# Editing a minibinder against an HxlR-type helix-turn-helix protein

The target is the HTH hxlR-type domain-containing protein of Limosilactobacillus frumenti.

Target sequence: MLIMTNATNKTGINFALQVLSNEWQPRLLFWLGFRPFDETELQQLLPNATDTTIEHNLTCLQKLGIMNPIKDDDHKWTLTDAGASLRDLMFSLCIWGRHQIDDEEDRIPDEIVEPEKQASMKELVAYGKTLDKYFH

Starting binder: MSVEEGVRIARAYFKVLSYGFRLMPSLKREFDREAEEIIREAEEELERAKRRGASEDEMEEILGRYIRRILKVAKRLMPAFMDFPFPHA

Computed backbone of the complex, before any changes:
Amino acid sequence: MLIMTNATNKTGINFALQVLSNEWQPRLLFWLGFRPFDETELQQLLPNATDTTIEHNLTCLQKLGIMNPIKDDDHKWTLTDAGASLRDLMFSLCIWGRHQIDDEEDRIPDEIVEPEKQASMKELVAYGKTLDKYFH
Amino acid sequence: MSVEEGVRIARAYFKVLSYGFRLMPSLKREFDREAEEIIREAEEELERAKRRGASEDEMEEILGRYIRRILKVAKRLMPAFMDFPFPHA
Repeated sequence: MLIMTNATNKTGINFALQVLSNEWQPRLLFWLGFRPFDETELQQLLPNATDTTIEHNLTCLQKLGIMNPIKDDDHKWTLTDAGASLRDLMFSLCIWGRHQIDDEEDRIPDEIVEPEKQASMKELVAYGKTLDKYFH
Repeated sequence: MSVEEGVRIARAYFKVLSYGFRLMPSLKREFDREAEEIIREAEEELERAKRRGASEDEMEEILGRYIRRILKVAKRLMPAFMDFPFPHA
């Protein structure tokens, strides 16, 4: 990351990368593509994020034109058209990147990919209850 | 936990993950096939455990193992998705 600052947001590629390289903003893009959610629902879907983290990143994405509150349901957030298309590009980029990693073992050393913290069986079931609540 | 509830929870993971493959029809078909089989196996094991008088904790342990299997199929077919939305398997 060489030029990921506000001073370089004018280029199209840097605009996209500021969102896609962020810790939380790709996760918000993922979930809001399924349906609108309020901040409480998003926090439950992203339990490692604080309420402040969720609010801050939604506000940032709103300023960038990626997400907006729904006018008639003022607690729910949704993707703009720009947000929805960025989400599709995100999926394509993930697929492309994974393909490069999987075909070239020496290209990406283990140190680049941080170790996963494995969820317990109880955590998986609890998260599944949250999904069941939101995705009938 | 009832068997019906356990299957519904596993299907909630299935629904979200399957939708995540929507732009990749061949991967979606493969994921759907494998996940449906895992859910069928989960239902059978949960039924057997319930008949044996398994505790709620034991039922959740069984379900968690099958959810982990579903998540691992999704990770194998499209690894980048697993970094975004879910507890790591």

Every structure and binding effect described here is a computational prediction, not a measurement.

## Round 1: R8->K

The predicted affinity conferred by R8->K about equals that of the starting design. In the binder's first helix, lysine packs against the target's D132 and forms a salt bridge with it, just as arginine does. The starting design remains the best design so far.

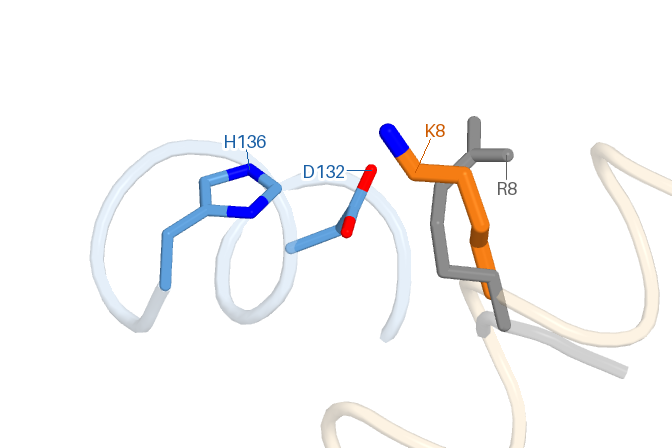
R8->K beside target D132 and H136, with the old side chain gray, the new one orange and target residues blue. Throughout, dashed lines are the polar contacts of just the one model drawn; a bond that most other predictions lack is treated as absent in the text.

## Round 2: F84->Y

If you make F84->Y, predicted binding stays put. In the binder's fourth helix, phenylalanine rests on target M90 and C94. Tyrosine keeps C94 and exchanges M90 for P26, apparently an even trade. F84 stays.

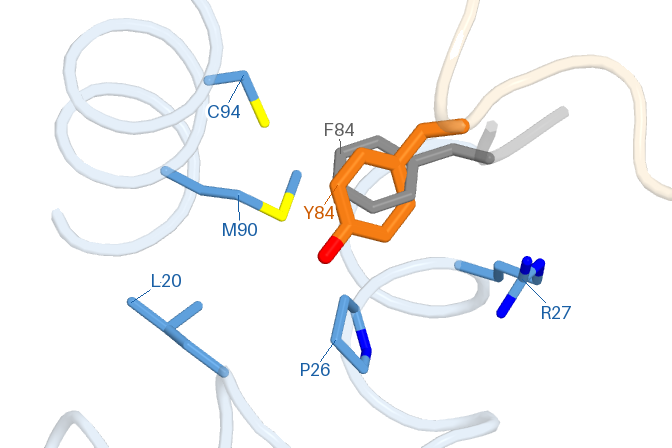
F84->Y with target P26, R27, M90 and C94.

## Round 3: R8->E

The R8->E variant is predicted to be neither stronger nor weaker than the best design so far, and is set aside. The salt bridge to target D132 gives way to neighboring negative charges, which should repel. Since even this is tolerated, the bridge probably contributes little.

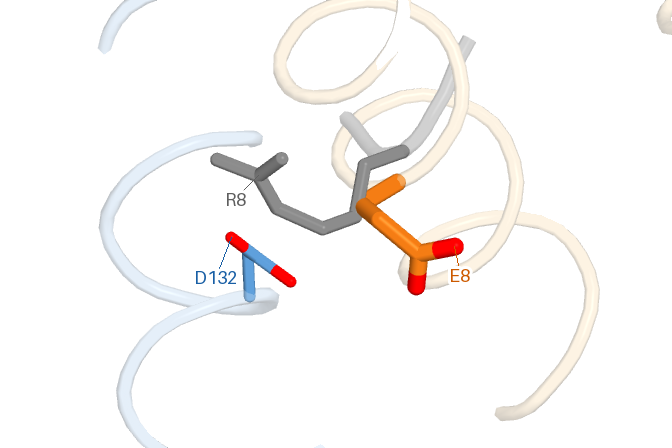
R8->E facing target D132.

## Round 4: L71->F

L71->F is neutral for predicted binding. Leucine in the binder's third helix only grazes target L124, and the larger ring does no more. Extra hydrophobic bulk seems to find nothing to cover, and L71 stays.

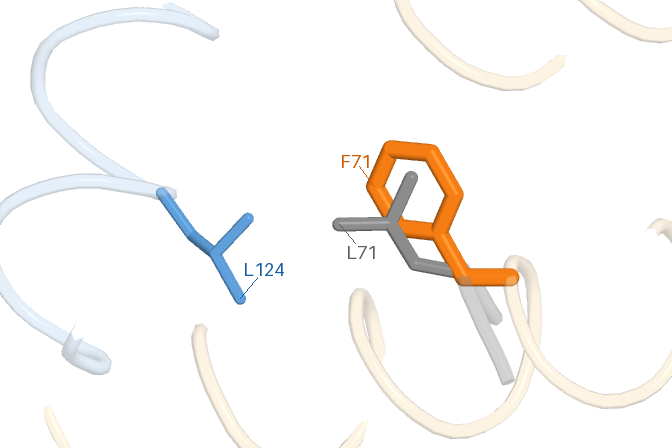
L71->F near target L124.

## Round 5: R22->L

With R22->L, computed affinity roughly matches that of the best design so far. This loop arginine pairs with target D88 but also lies near the positive R87, while leucine makes no lasting contact. Losing an attraction and a repulsion together may cancel out. The edit is dropped.

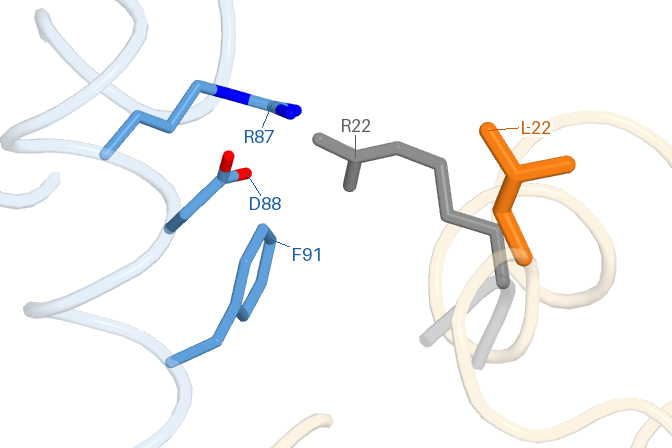
R22->L with target R87, D88 and F91.

## Round 6: F84->I

Make F84->I, and modelled binding holds steady. Isoleucine keeps the contact with target C94 but gives up M90, suggesting that this design does not need a ring here. F84 is retained.

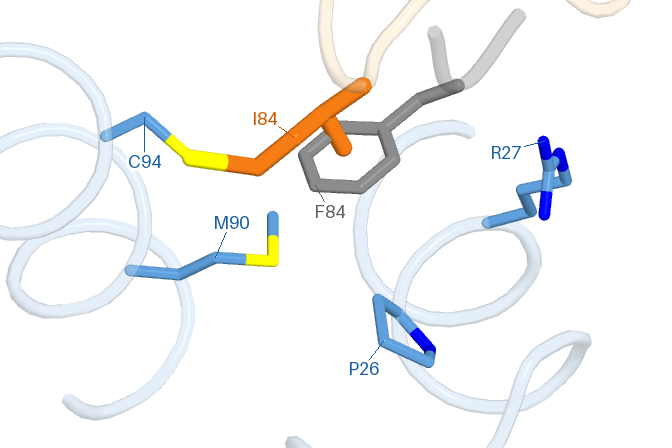
F84->I with target P26, R27, M90 and C94.

## Round 7: V16->L

The V16->L variant is predicted to bind more weakly than the best design so far, and is discarded. Valine in the first helix sits against the target's aromatic W31, F34 and F135. Leucine trades F135 for L131, while binder Y13 loses target Y127 and binder K15 loses its hydrogen bond to target H136. Branching farther from the backbone, leucine may nudge its helix out of place.

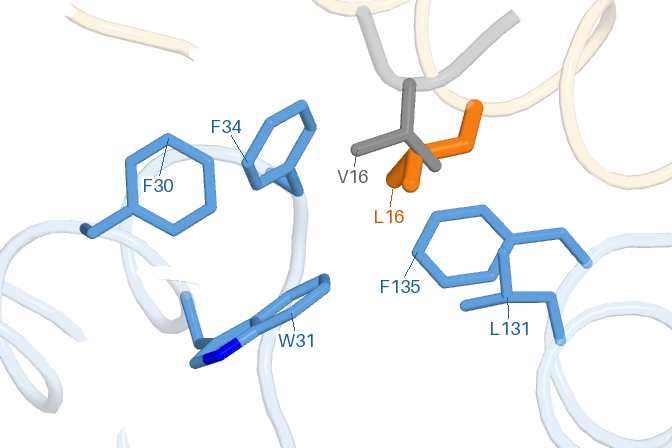
V16->L among target F30, W31, F34, L131 and F135.

## Round 8: Y13->G

Y13->G is unfavorable for predicted binding. This first-helix tyrosine packs on target Y127, G128 and L131 and hydrogen-bonds to the backbone of L124 and G128. Glycine merely brushes L131. The missing packing and hydrogen bonds likely explain the decline, and glycine also tends to destabilize helices. Y13 stays.

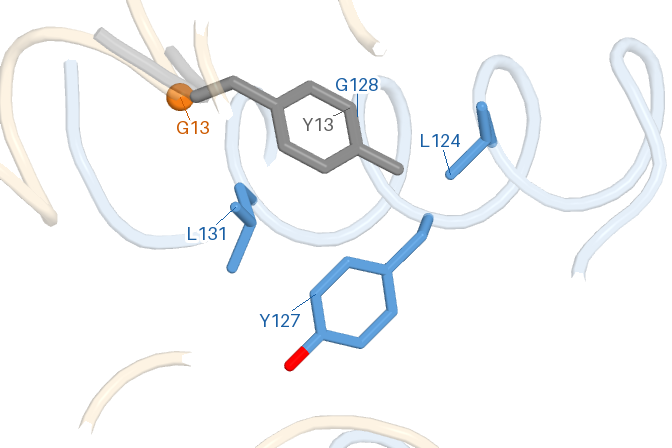
Y13->G against target L124, Y127, G128 and L131.

## Round 9: P85->L

The expected affinity with P85->L is level with that of the best design so far. Proline in the fourth helix touches target F30 and W31, and its backbone hydrogen-bonds to Y127. Leucine keeps only F30, though new contacts from binder Y19 to target F30 and R87 may compensate. The edit is not kept.

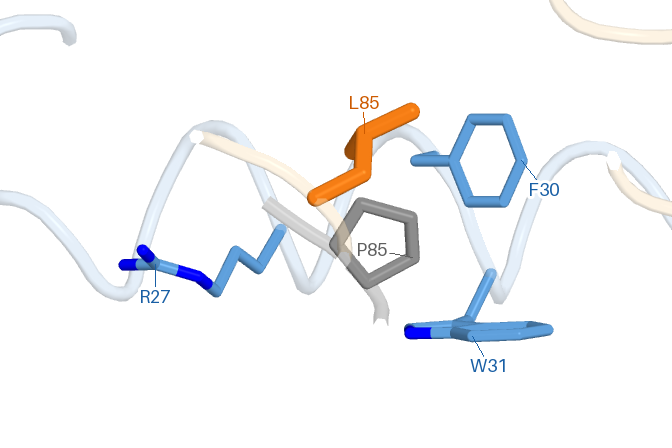
P85->L with target R27, F30 and W31.

## Round 10: K75->Y

If you make K75->Y, computed binding hardly moves. Neither side chain at this third-helix position stays in touch with the target, so swapping a charge for a ring probably has little to act on. K75 remains.

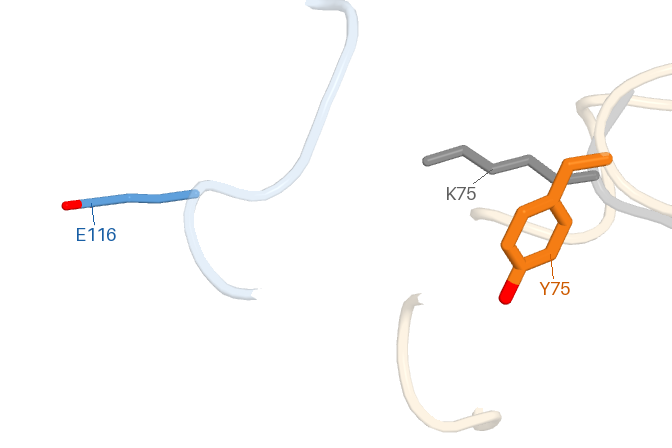
K75->Y near target E116.

## Round 11: G64->I

Built from the best design so far, the G64->I variant is the weaker predicted binder. Glycine lies just within reach of target M121, L124 and V125. Isoleucine packs on M121 and V125, but binder E60 loses both V125 and its salt bridge to target K129. The branched side chain may wedge the third helix away from the target, so added contact need not help. G64 stays.

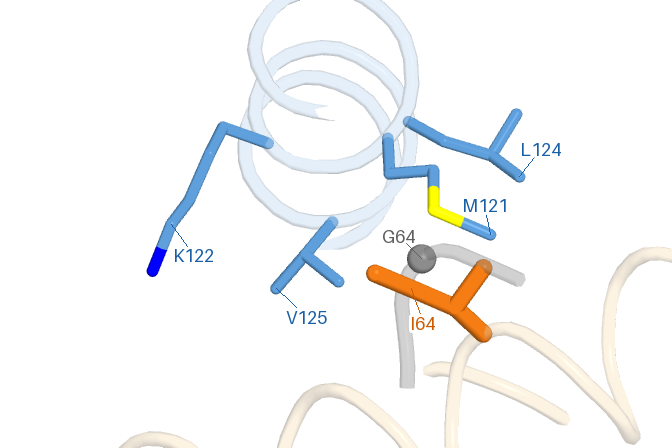
G64->I facing target M121, K122, L124 and V125.

## Round 12: L23->K

L23->K is predicted to be neutral for binding. The loop leucine scarcely meets target D88, whereas lysine forms a salt bridge with it. Water competes for exposed charges, which may be why the pairing brings no clear gain. It is not carried forward.

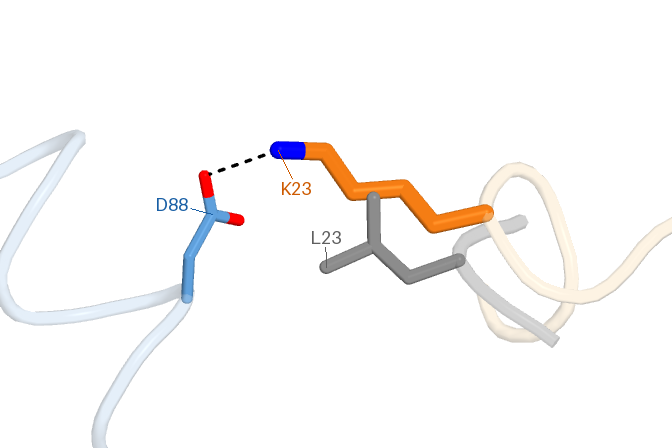
L23->K beside target D88.

## Round 13: V16->I

V16->I confers about the same modelled affinity as the best design so far. Isoleucine preserves valine's contacts with target W31, F34 and F135 and adds F30 and L131. Unlike leucine, it shares valine's branch next to the backbone, suggesting that shape matters more than size here. V16 is retained.

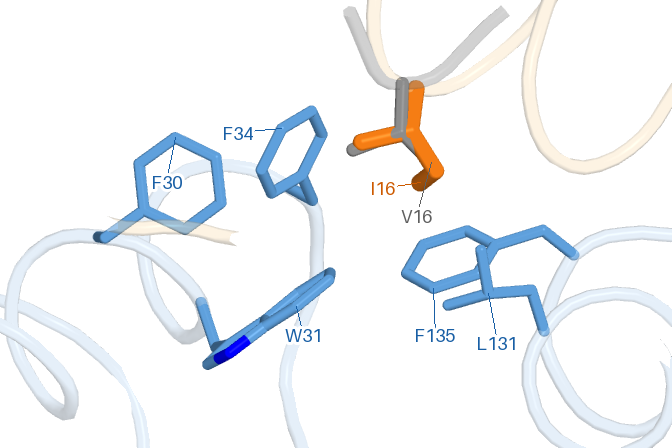
V16->I among target F30, W31, F34, L131 and F135.

## Round 14: I67->W

Make I67->W, and predicted binding goes down. Isoleucine in the third helix lies across target L124 and V125. Tryptophan holds only L124, and binder E60 also comes off V125. The broad, rigid ring is probably too bulky for this spot, and the edit is dropped.

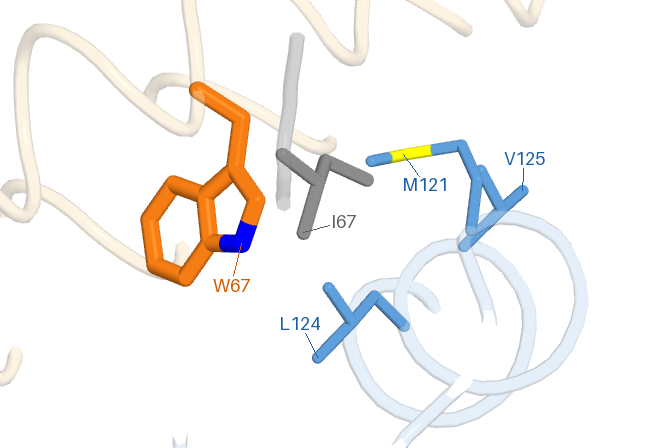
I67->W against target M121, L124 and V125.

## Round 15: A12->I

The A12->I variant is expected to bind about as well as the best design so far. Isoleucine extends alanine's first-helix contacts with target L131 and D132 to F135 and H136. However, binder V16 loses F135 and binder K15 loses H136, so it seems mainly to take over its neighbors' work. A12 stays.

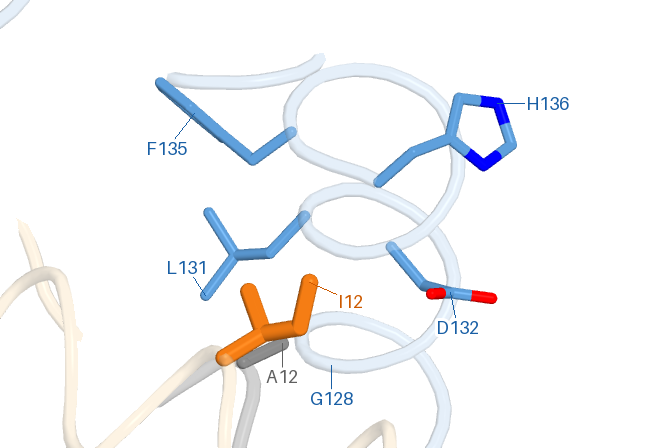
A12->I with target L131, D132, F135 and H136.

## Round 16: P85->F

P85->F is favorable for predicted binding. Phenylalanine gives up proline's contacts with target W31 and Y127, keeps F30 and reaches R27 and M90. Leucine reached neither, so the longer, flat side chain plausibly fills this largely hydrophobic patch better. This variant becomes the best design so far.

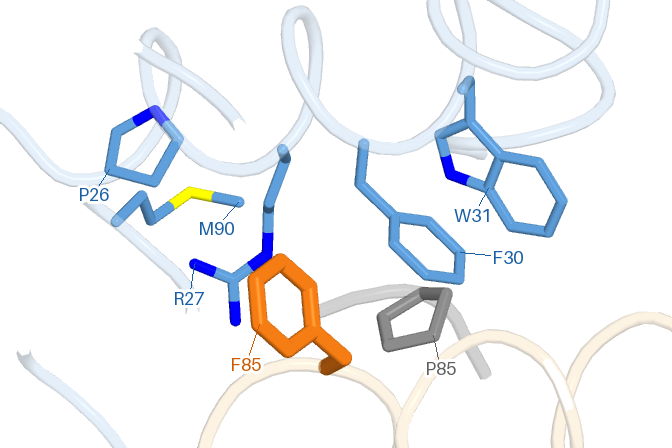
P85->F with target P26, R27, F30, W31 and M90.

## Round 17: M24->P

The predicted affinity conferred by M24->P far exceeds that of the best design so far, and the edit joins F85. The loop methionine packs on target I95, while proline has no stable target contact, so its own contacts cannot explain the gain.

Nearby, binder Y19 lets go of target F34 and R87, the backbone of binder G20 hydrogen-bonds to R87, and binder F21 settles on target F30. Proline restricts the backbone and may hold the loop in a shape that presents these neighbors better.

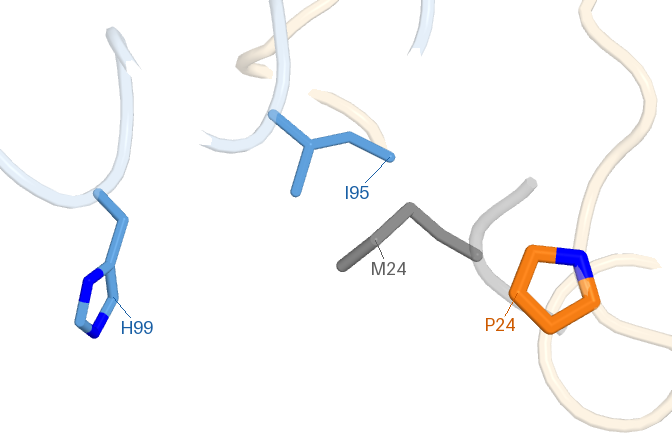
M24->P near target I95 and H99.

## Round 18: I9->Y

If you add I9->Y to the design carrying F85 and P24, predicted binding stays about the same. Tyrosine keeps this first-helix position's contacts with target G128, K129 and D132 and adds V125. That gain may be offset as binder Y13 loses its hydrogen bond to G128 and binder E60 its salt bridge to K129. I9 stays.

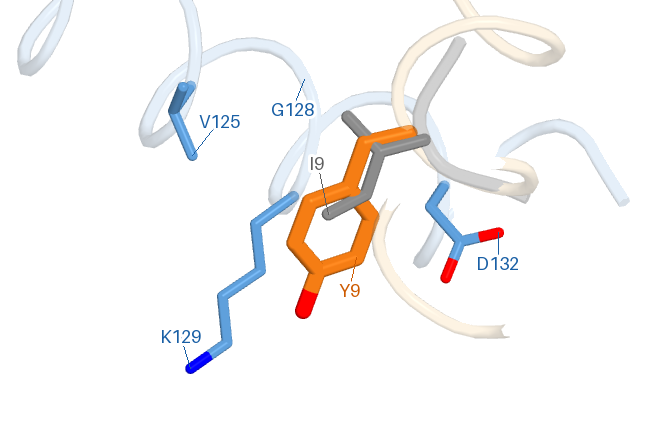
I9->Y against target V125, G128, K129 and D132.

## The resulting design

The best design overall carries P85->F and M24->P. It is predicted to bind far better than the starting design, and its interface is modelled with confidence.

Final binder: MSVEEGVRIARAYFKVLSYGFRLPPSLKREFDREAEEIIREAEEELERAKRRGASEDEMEEILGRYIRRILKVAKRLMPAFMDFFFPHA

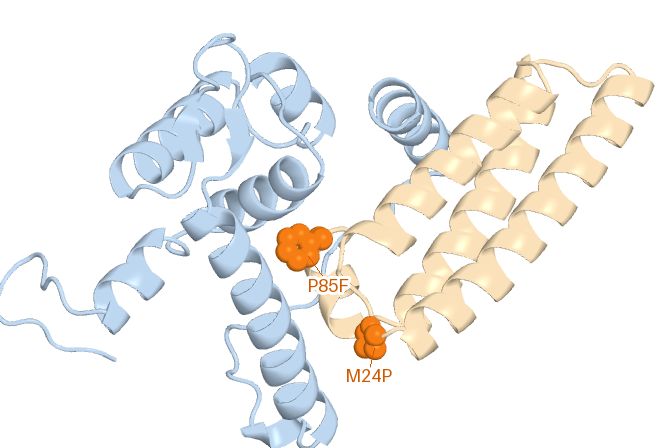
The final complex, with the target pale blue, the binder pale orange and side chains that differ from the start as orange spheres.

## What this target wants from a binder

The predictions favor close, mostly hydrophobic packing on two regions. Along the target helix from M121 to D132, they favor tyrosine at binder position 13 for packing and hydrogen bonding, glycine at 64 for a close approach, and a moderately sized aliphatic residue such as isoleucine at 67.

Around target F30, W31, F34, M90 and F91, they favor valine or isoleucine at binder position 16 and phenylalanine at 85. Binder F21, F81 and F86 also pack in this region in the final model, though none was edited. The largest predicted gain comes from proline at 24, introduced with F85 already present, and probably works through loop shape.

Changing charges at binder positions 8, 22, 23 and 75, or adding bulk at 9, 12 and 71, makes little predicted difference. The edits to avoid are those that strip Y13 of its side chain, put leucine at 16, or crowd positions 64 and 67.